User: The target is the ribonuclease VapC from Cyanobacteriota, and the binder is a nanobody. I want to go through edits one at a time, each made on the best design so far. Here are the starting sequences, each numbered straight along the chain, not by an antibody scheme.
Target: MTTAFRCVVDASVAIKQFIRDPLSEKTIELFALLVEPETEFLVPDLFYIEMANILWKYLRAGQLTARQVQEALTFLEGYPLWVFSTVPLMREAVNLGIAYNLTAYDGSYVALAKRLDAPLLTLDRKLFEALATSSLAVFWFDDFPIP
Starting nanobody: QVQLVESGGGLVQAGGSLRLSCAASGRTSSLNTMGWFRQAPGKEREIVGAINWRIGSTYYADSVRGRVTISRDYAQNTVYLQMNSLKPEDTAVYYCAALKRPLISSLTPENPDVYWGQGTQVTVSS

Predicted starting complex, target first:
């Protein structure tokens, strides 16, 4: 299993590593691919604040402890993700939002995936369905086979 | 579908050293947290130390800090516990533990998602 693989992941997928969820094991298997140096996971820089916000919500709901949130944040800081500035993405993110009725936040993930010719993996139903009639490589993560 | 098998236990004199091994089999690529626990007669199972597989961070209990080292051989799917300057108080059954989630603070006896080995006896004579 040494075939090069690259993808854009969003926070709806990545969060599953840290919580009990039916897709937690599959998400952990996806991120385990990063042991291979040719594997590239690509994110816009807003990904980190989105992850932080989701972890904060789990803390407020009592589903994670403060220590667990701090460990998750440390883990994310140590991940070898390819992080892209949103400054050069923002114009296309807005254009994609106009074309497909997306937020600029979601548009930034789509813009990055399009720019780098990489599949976008998501568990955001609205994002996935908005692009269902497009030629863009947006995949529902539950149906995506782990390479 | 993860199995953990400990080895390396035995009798050792105080001041000596011992290396425990934990071989993991099954779907080991999904393991992110591994560690060692021990249980002395009449006492609760307590953590000795743990390692986050991916980022290499470690935790050691205060009672063993400075005397133990956890390491992993990725190719052999084996985690080691090197124990030095052993004391009679270290006498216990030592258990390997593993967890898929990358959170050392979730590696606890109360967590049903933790995989456990069968244990290996370490006896330190005075």
């Amino acid at each position: 299993m040494t075939t090069a693989f690259r993808c854009v992941v969003d926070a709806s997928v990545a969060i599953k590593q840290f919580i009990r969820d039916p897709l937690s094991e599959k998400t952990i298997e996806l991120f385990a691919l990063l042991v291979e140096p040719e594997t590239e996971f690509l994110v816009p820089d807003l990904f980190y604040i989105e992850m932080a916000n989701i972890l904060w919500k789990y803390l407020r709901a009592g589903q994670l402890t403060a220590r667990q949130v701090q460990e998750a944040l440390t883990f994310l800081e140590g991940y070898p993700l390819w992080v892209f500035s949103t400054v050069p993405l923002m114009r296309e993110a807005v254009n994609l939002g106009i074309a497909y009725n997306l937020t600029a936040y979601d548009g930034s993930y789509v813009a990055l995936a399009k720019r780098l010719d990489a599949p976008l993996l998501t568990l955001d139903r609205k994002l996935f369905e908005a692009l269902a009639t497009s030629s863009l490589a947006v995949f529902w993560f539950d149906d995506f086979p782990i390479p | 579908q993860v199995q953990l098998v400990e080895s390396g236990g035995g009798l050792v004199q105080a001041g000596g050293s011992l290396r425990l091994s934990c071989a993991a089999s099954g779907r080991t690529s999904s393991l992110n947290t591994m560690g060692w626990f021990r249980q002395a007669p009449g006492k609760e199972r307590e953590i000795v130390g743990a390692i986050n597989w991916r980022i290499g961070s470690t935790y050691y209990a205060d009672s063993v800090r400075g005397r133990v080292t956890i390491s992993r051989d990725y190719a052999q799917n084996t985690v080691y516990l090197q124990m030095n300057s052993l004391k009679p108080e270290d006498t216990a059954v030592y258990y390997c533990a593993a967890l898929k989630r990358p959170l050392i603070s979730s590696l606890t006896p109360e967590n049903p998602d933790v995989y456990w080995g069968q244990g290996t006896q370490v006896t330190v004579s005075s």
How does the starting design sit?

Expert: In the model, all three CDRs touch the target. Binder CDR2 lies on a greasy patch: N52, R54 and I55 all pack against the target's F75, with I55 also reaching T74 and G78. Binder CDR3 does most of the rest. P102 and L103 cover the target's F18, S105 hydrogen-bonds to E71 through both backbone and side chain, I104 adds a backbone hydrogen bond to E71, and S106 bonds to Q68. Charge pairs lie around these contacts: binder R27 with target E25 and E29, K100 with E25, and D113 with R20. Everything here, structures and binding outcomes alike, is computed; nothing has been measured.

User: Before I put S105I on the order sheet, tell me: does it hurt binding to the target?

Expert: Yes, predicted binding suffers badly. S105 is the CDR3 serine whose side chain and backbone both bond to the target's E71. Isoleucine is bulkier and has no polar group to offer that acid, which probably explains the loss. The model finds no settled placement for the variant, so its new contacts are unknown. S105 stays.

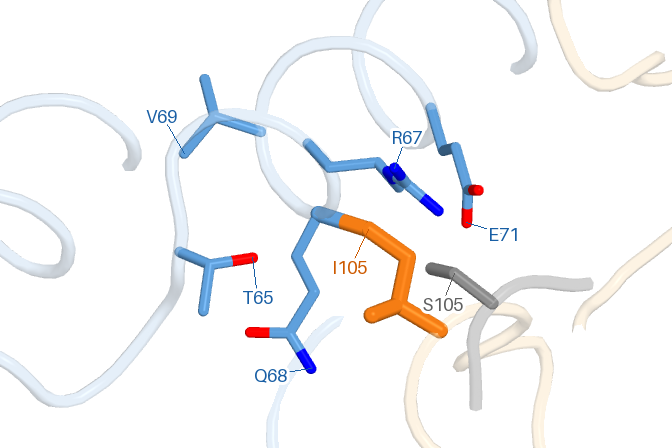
S105I near the target's R67, Q68 and E71, with the old side chain in gray, the new one in orange and target residues in blue. Throughout, dashed lines are the polar contacts of just the one model drawn; the discussion ignores those that don't recur across predictions.

User: Is the D113T variant predicted to be the better binder here?

Expert: No, it is predicted far worse. D113, late in binder CDR3, forms a salt bridge with the target's R20. Threonine is polar but uncharged, so the likely cost is that charge pairing. The variant has no reliable modelled pose, and D113 is kept.

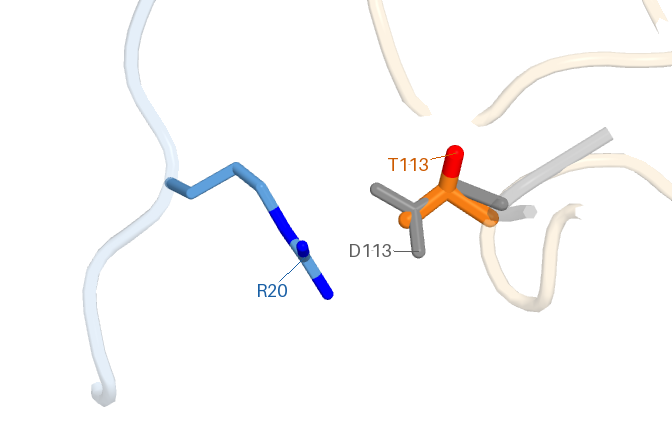
D113T beside the target's R20, with the variant laid onto the earlier design's pose.

User: Hey, K100T together with D113G: good idea or bad idea for binding?

Expert: Bad idea; predicted binding drops sharply. Both edits remove a charge from binder CDR3: K100 pairs with the target's E25, and D113 with its R20. Neither threonine nor glycine can replace a salt bridge, a plausible reason for the fall. The pair is tested together, so the damage can't be divided between them. Both original residues remain.

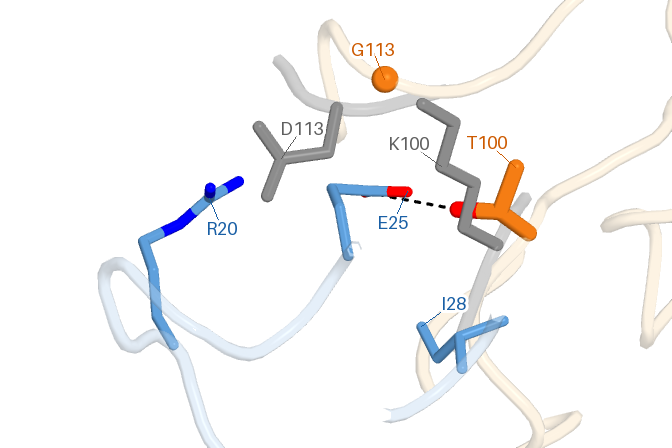
K100T and D113G, shown with the target's R20, E25 and I28.

User: Before I put N52F on the order sheet, tell me: does it hurt binding to the target?

Expert: No, it is predicted to help. N52 in binder CDR2 packs only on the target's F75. F52 covers F75 plus T74 and E71, while neighbouring I55 picks up Y79 and L103 gives up its contact with E71. A large aromatic ring probably suits this greasy patch better than a small polar side chain. N52F goes into the running best.

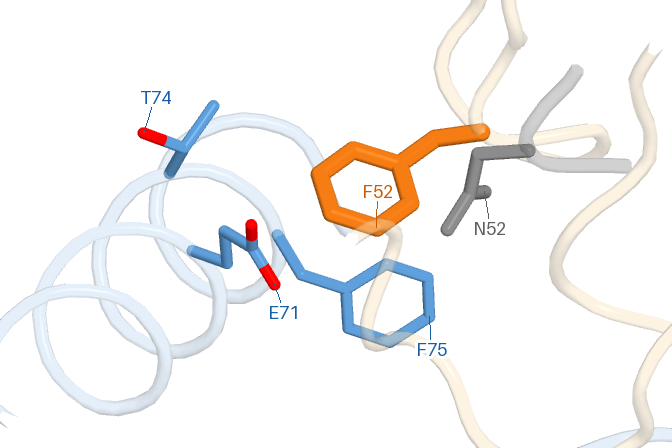
N52F against the target's E71, T74 and F75.

User: Is the variant with P102V and S105E predicted to be the better binder here?

Expert: No, it is predicted far worse. Binder P102 packs on the target's F18 and F75; S105 bonds to E71 and also touches R67. Glutamate would put a negative charge near E71, itself an acid, so repulsion may contribute. P102V could matter too, and the pair can't separate them. No trustworthy pose emerges, and neither edit is kept.

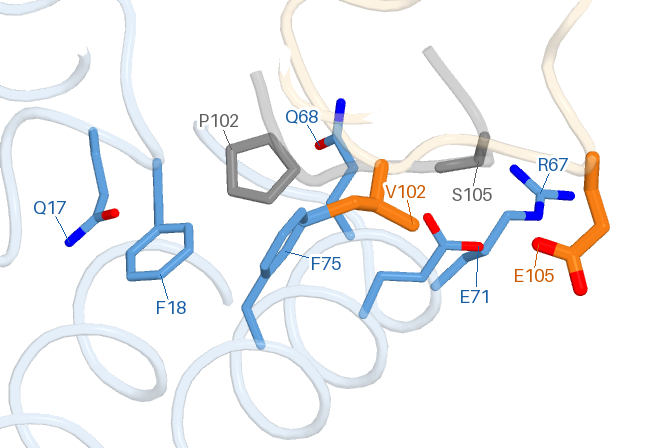
P102V and S105E around the target's F18, R67, E71 and F75.

User: Hey, F52S: good idea or bad idea for binding?

Expert: Bad idea; the predicted loss is large. The F52 ring packs on the target's E71, T74 and F75, and serine is far too small and polar to cover the same surface. That likely accounts for the drop, though the variant's own position can't be modelled with confidence. F52 stays in the running best.

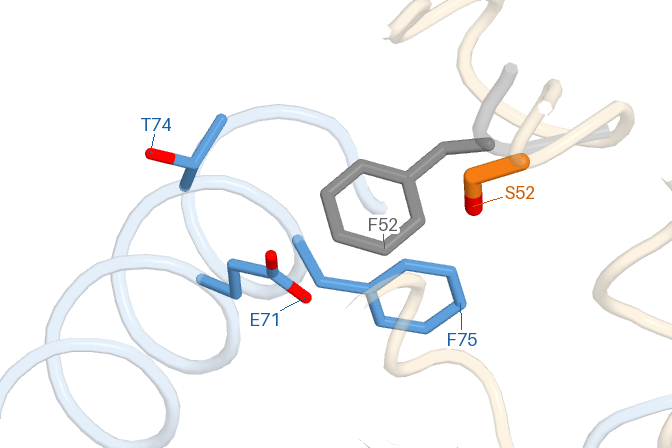
F52S at the target's E71, T74 and F75.

User: Before I put L103A and S106T on the order sheet, tell me: do they hurt binding to the target?

Expert: Yes, binding is predicted to suffer greatly. In binder CDR3, L103 packs on the target's F18, Q68 and A72, while S106 hydrogen-bonds to Q68. Alanine leaves much less side chain to fill the greasy contact, a probable factor. Threonine keeps a hydroxyl, so its share is harder to judge, and the two aren't tested apart. The running best is unchanged.

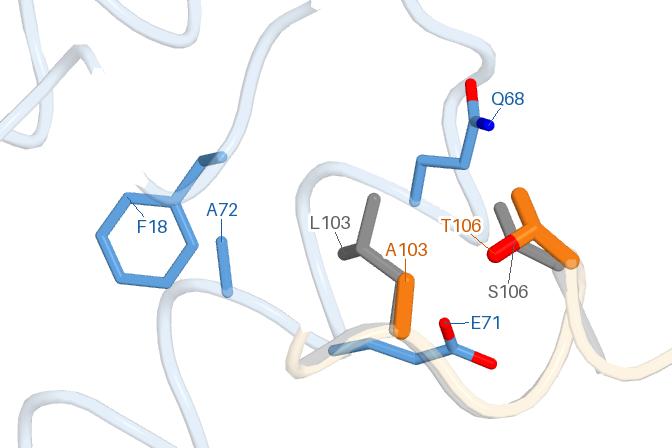
L103A and S106T near the target's F18, Q68, E71 and A72.

User: Is the variant with P102V and I104V predicted to be the better binder here?

Expert: No, it is predicted far worse. Binder P102 rests on the target's F18 and F75, and I104 reaches E71 through its backbone, which valine also has. The contacts therefore don't clearly explain so large a fall. Losing proline's rigid ring may be part of it, but that is a guess from a paired test. P102 and I104 both stay.

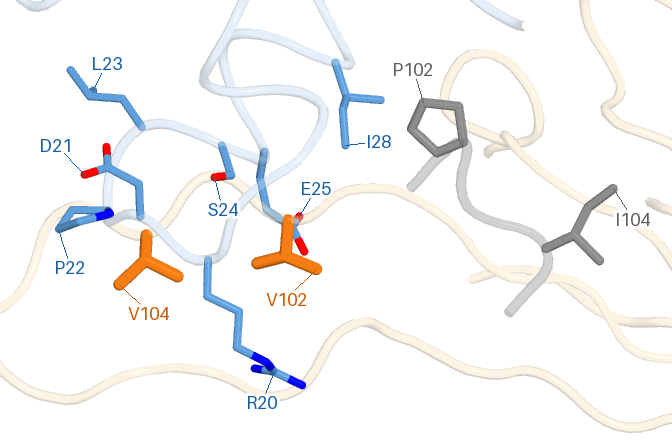
P102V and I104V, laid onto the earlier design's pose, with target residues from R20 to E25 and I28.

User: Hey, I55M with K100R: good idea or bad idea for binding?

Expert: Bad idea; binding is predicted to drop steeply. This time the new contacts are visible. M55 in binder CDR2 keeps the target's F75 and G78 but loses T74 and Y79, and R54 loses Y79 as well. In CDR3, R100 keeps the positive charge but pairs with E29 instead of E25. The thinner packing around Y79 probably costs something, though the two edits can't be credited separately. I55 and K100 are retained.

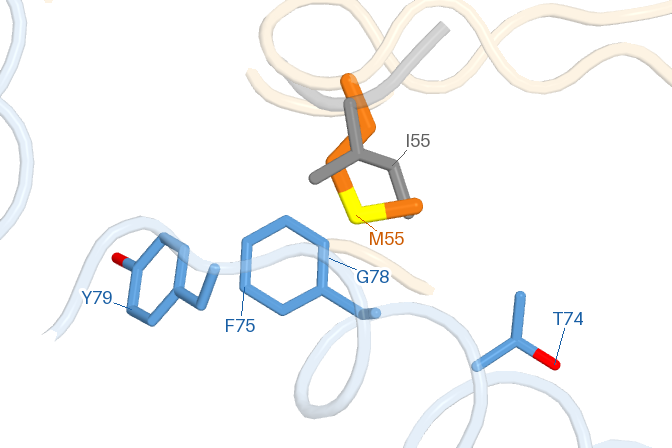
I55M over the target's T74, F75, G78 and Y79.

User: Before I put R27Y and Y59L on the order sheet, tell me: do they hurt binding to the target?

Expert: Yes, a large predicted loss. R27 in binder CDR1 holds a salt bridge with the target's E29, which an uncharged tyrosine can't form. Y59, at the edge of CDR2, has only a faint contact with R67. The missing charge pair is the likelier reason, but no variant isolates it. Neither edit is carried forward.

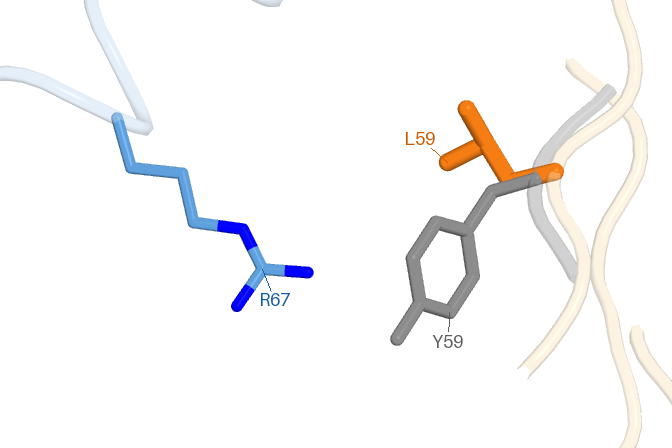
Y59L near the target's R67, with the variant laid onto the earlier design's pose.

User: Is the variant with I104K and S105K predicted to be the better binder here?

Expert: No, it is predicted far worse. Both binder residues bond to the target's E71 through their backbones, and S105 adds its side chain. A lysine might seem attractive beside an acid, but S105 also touches the positively charged R67, and two long charged chains may crowd the spot. That is tentative, since the variant has no dependable pose. I104 and S105 stay.

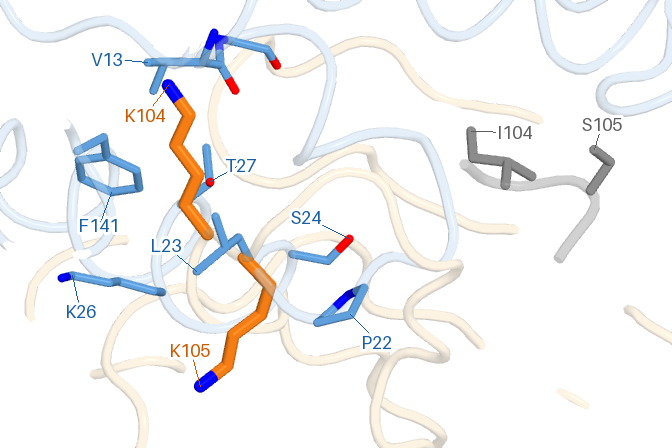
I104K and S105K, laid onto the earlier design's pose, with target residues including P22, L23, K26 and F141.

User: Hey, D113L: good idea or bad idea for binding?

Expert: Bad idea; predicted binding drops, plainly though not drastically. The salt bridge between binder D113 and the target's R20 shrinks to a slight touch from L113. Binder R101 gains packing on F18, which evidently doesn't make up for it. Leucine has no charge to offer R20, the probable cause. D113 remains in the running best.

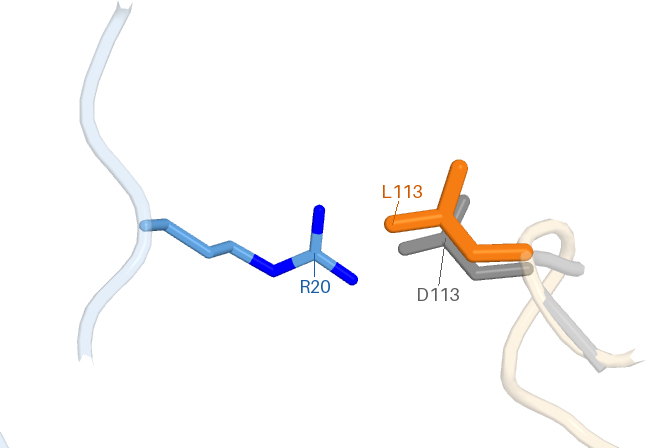
D113L beside the target's R20.

User: Before I put S29K and R101M on the order sheet, tell me: do they hurt binding to the target?

Expert: No, together they are predicted to help. R101 in binder CDR3 sits close to the target's R20, positive against positive; M101 removes that clash of charge and packs on F18 and I19. In CDR1, S29 only grazes A32, while K29 packs on it. R54 loses Y79. Relief from repulsion is a reasonable explanation, but this test can't split the gain. Both edits join the running best.

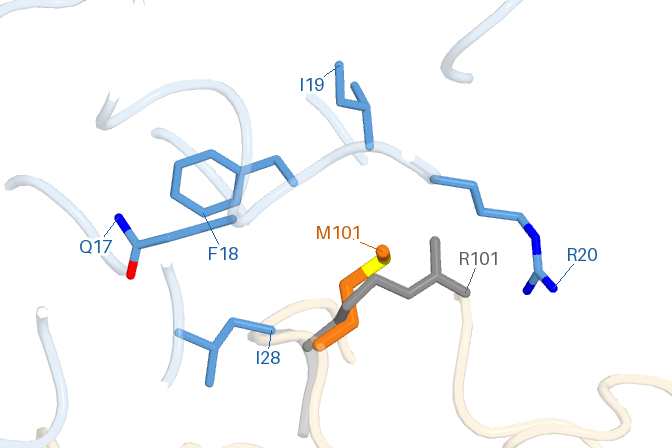
R101M among the target's Q17, F18, I19, R20 and I28.

User: Is the variant with S30R and P102Y predicted to be the better binder here?

Expert: No, it is predicted far worse. S30 in binder CDR1 lightly touches the target's I28 and E29, and P102 packs on Q17, F18 and F75. Tyrosine is aromatic but much bulkier than proline, so it may not fit the space P102 fills. The arginine could also be at fault; without a settled pose, the contacts can't say. S30 and P102 are kept.

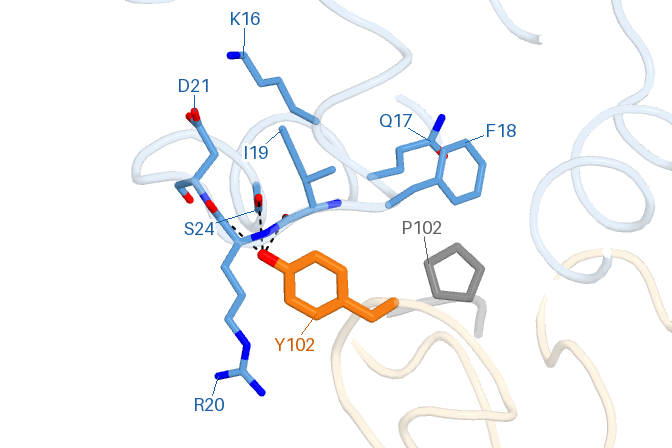
P102Y around the target's Q17, F18, I19 and R20.

User: Hey, S30T with S106D: good idea or bad idea for binding?

Expert: Good idea; predicted affinity rises. T30 now packs on the target's I28 and E29, which S30 only brushes, and D106 keeps the hydrogen bond to Q68. Elsewhere on the binder, N32 gains packing on F75 and N111 a hydrogen bond to R20, while K100 loses its packing on E25. Threonine's extra methyl group plausibly helps at position 30, but the gain belongs to the pair. Both edits are carried forward.

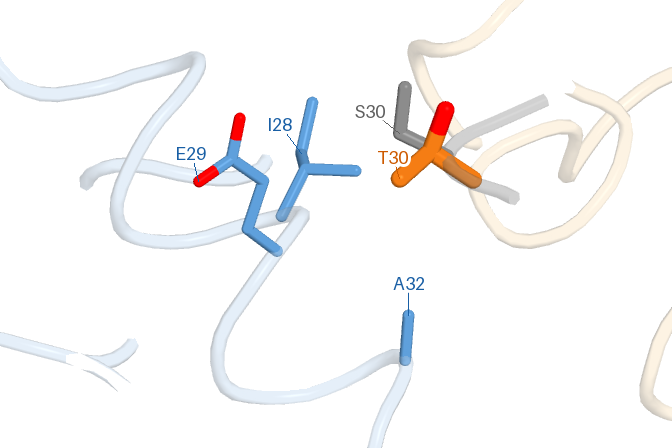
S30T at the target's I28, E29 and A32.

User: Before I put Y59N and P102M on the order sheet, tell me: do they hurt binding to the target?

Expert: Yes, the predicted loss is large. Binder Y59 has no steady contact with the target at this stage, whereas P102 packs on Q17, F18 and F75. That makes P102M the likelier culprit, perhaps because flexible methionine is a poor stand-in for rigid proline. The pairing leaves this unproven. Y59 and P102 stay.

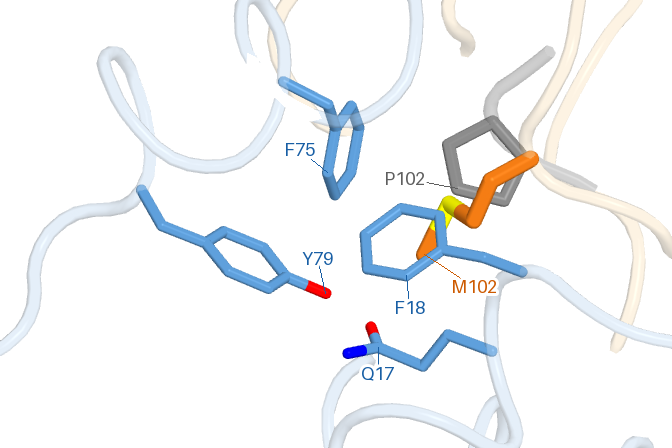
P102M near the target's Q17, F18, F75 and Y79.

User: Is the K29L variant predicted to be the better binder here?

Expert: No, it is predicted comparable. K29 in binder CDR1 only skims the target's A32 and V35, and L29 skims A32 alone. With so little contact either way, swapping a charged chain for a greasy one probably has little to act on. K29 stays in the running best.

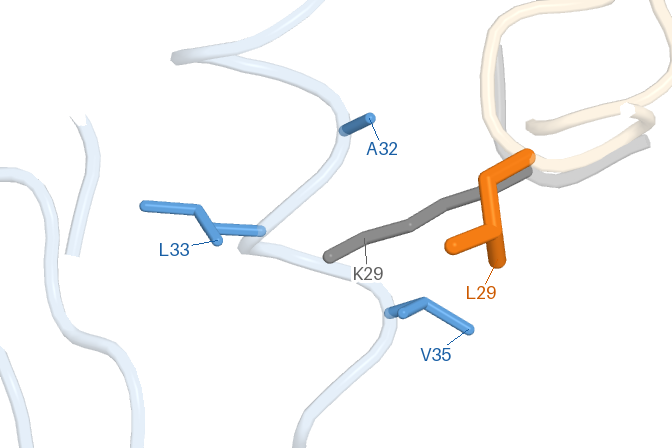
K29L by the target's A32, L33 and V35.

User: Which design comes out on top, and what does it carry?

Expert: The overall best carries N52F, S29K, R101M, S30T and S106D, and is predicted to bind far better than the starting design. Its modelled interface is confident, but whether it really binds is unknown.
Final nanobody: QVQLVESGGGLVQAGGSLRLSCAASGRTKTLNTMGWFRQAPGKEREIVGAIFWRIGSTYYADSVRGRVTISRDYAQNTVYLQMNSLKPEDTAVYYCAALKMPLISDLTPENPDVYWGQGTQVTVSS

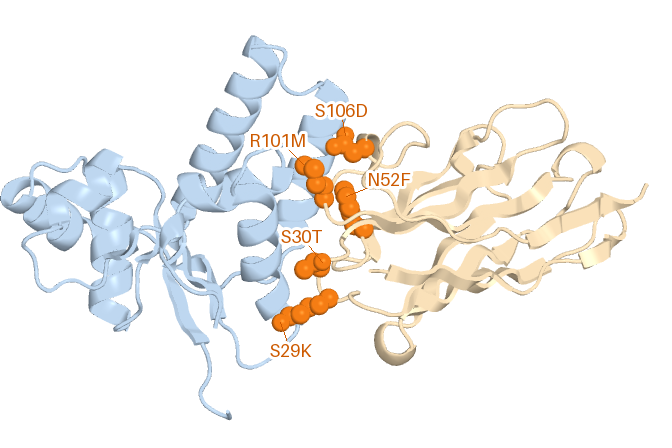
The whole final complex, with the target in pale blue, the binder in pale orange and the changed side chains as orange spheres.

User: So what does this target want from a binder?

Expert: The predictions favor a greasy centre, precise hydrogen bonds beside it and matched charges around it.

At binder position 52, they favor a large aromatic side chain over the target's T74 and F75: phenylalanine beats asparagine, and serine loses heavily. I55 and L103 add greasy packing, and shrinking or reshaping them looks risky, though each was changed only alongside another edit. P102 looks best left as proline: valine, tyrosine and methionine all appear in losing variants, but never alone.

Position 105 favors a small side chain that can hydrogen-bond to E71. Isoleucine fails there by itself; glutamate and lysine fail in company. At 106, serine and aspartate both bond to Q68.

For charge, keep an acid at 113 facing the target's R20, since threonine and leucine each lose on their own. Positive residues at 27 and 100 suit the acids E25 and E29, with less certainty because their edits came in pairs. Avoid placing a positive side chain near R20: methionine at 101 is part of a winning pair.

Threonine at 30 also belongs to a winning pair, while position 29 seems tolerant, with lysine and leucine predicted about equal.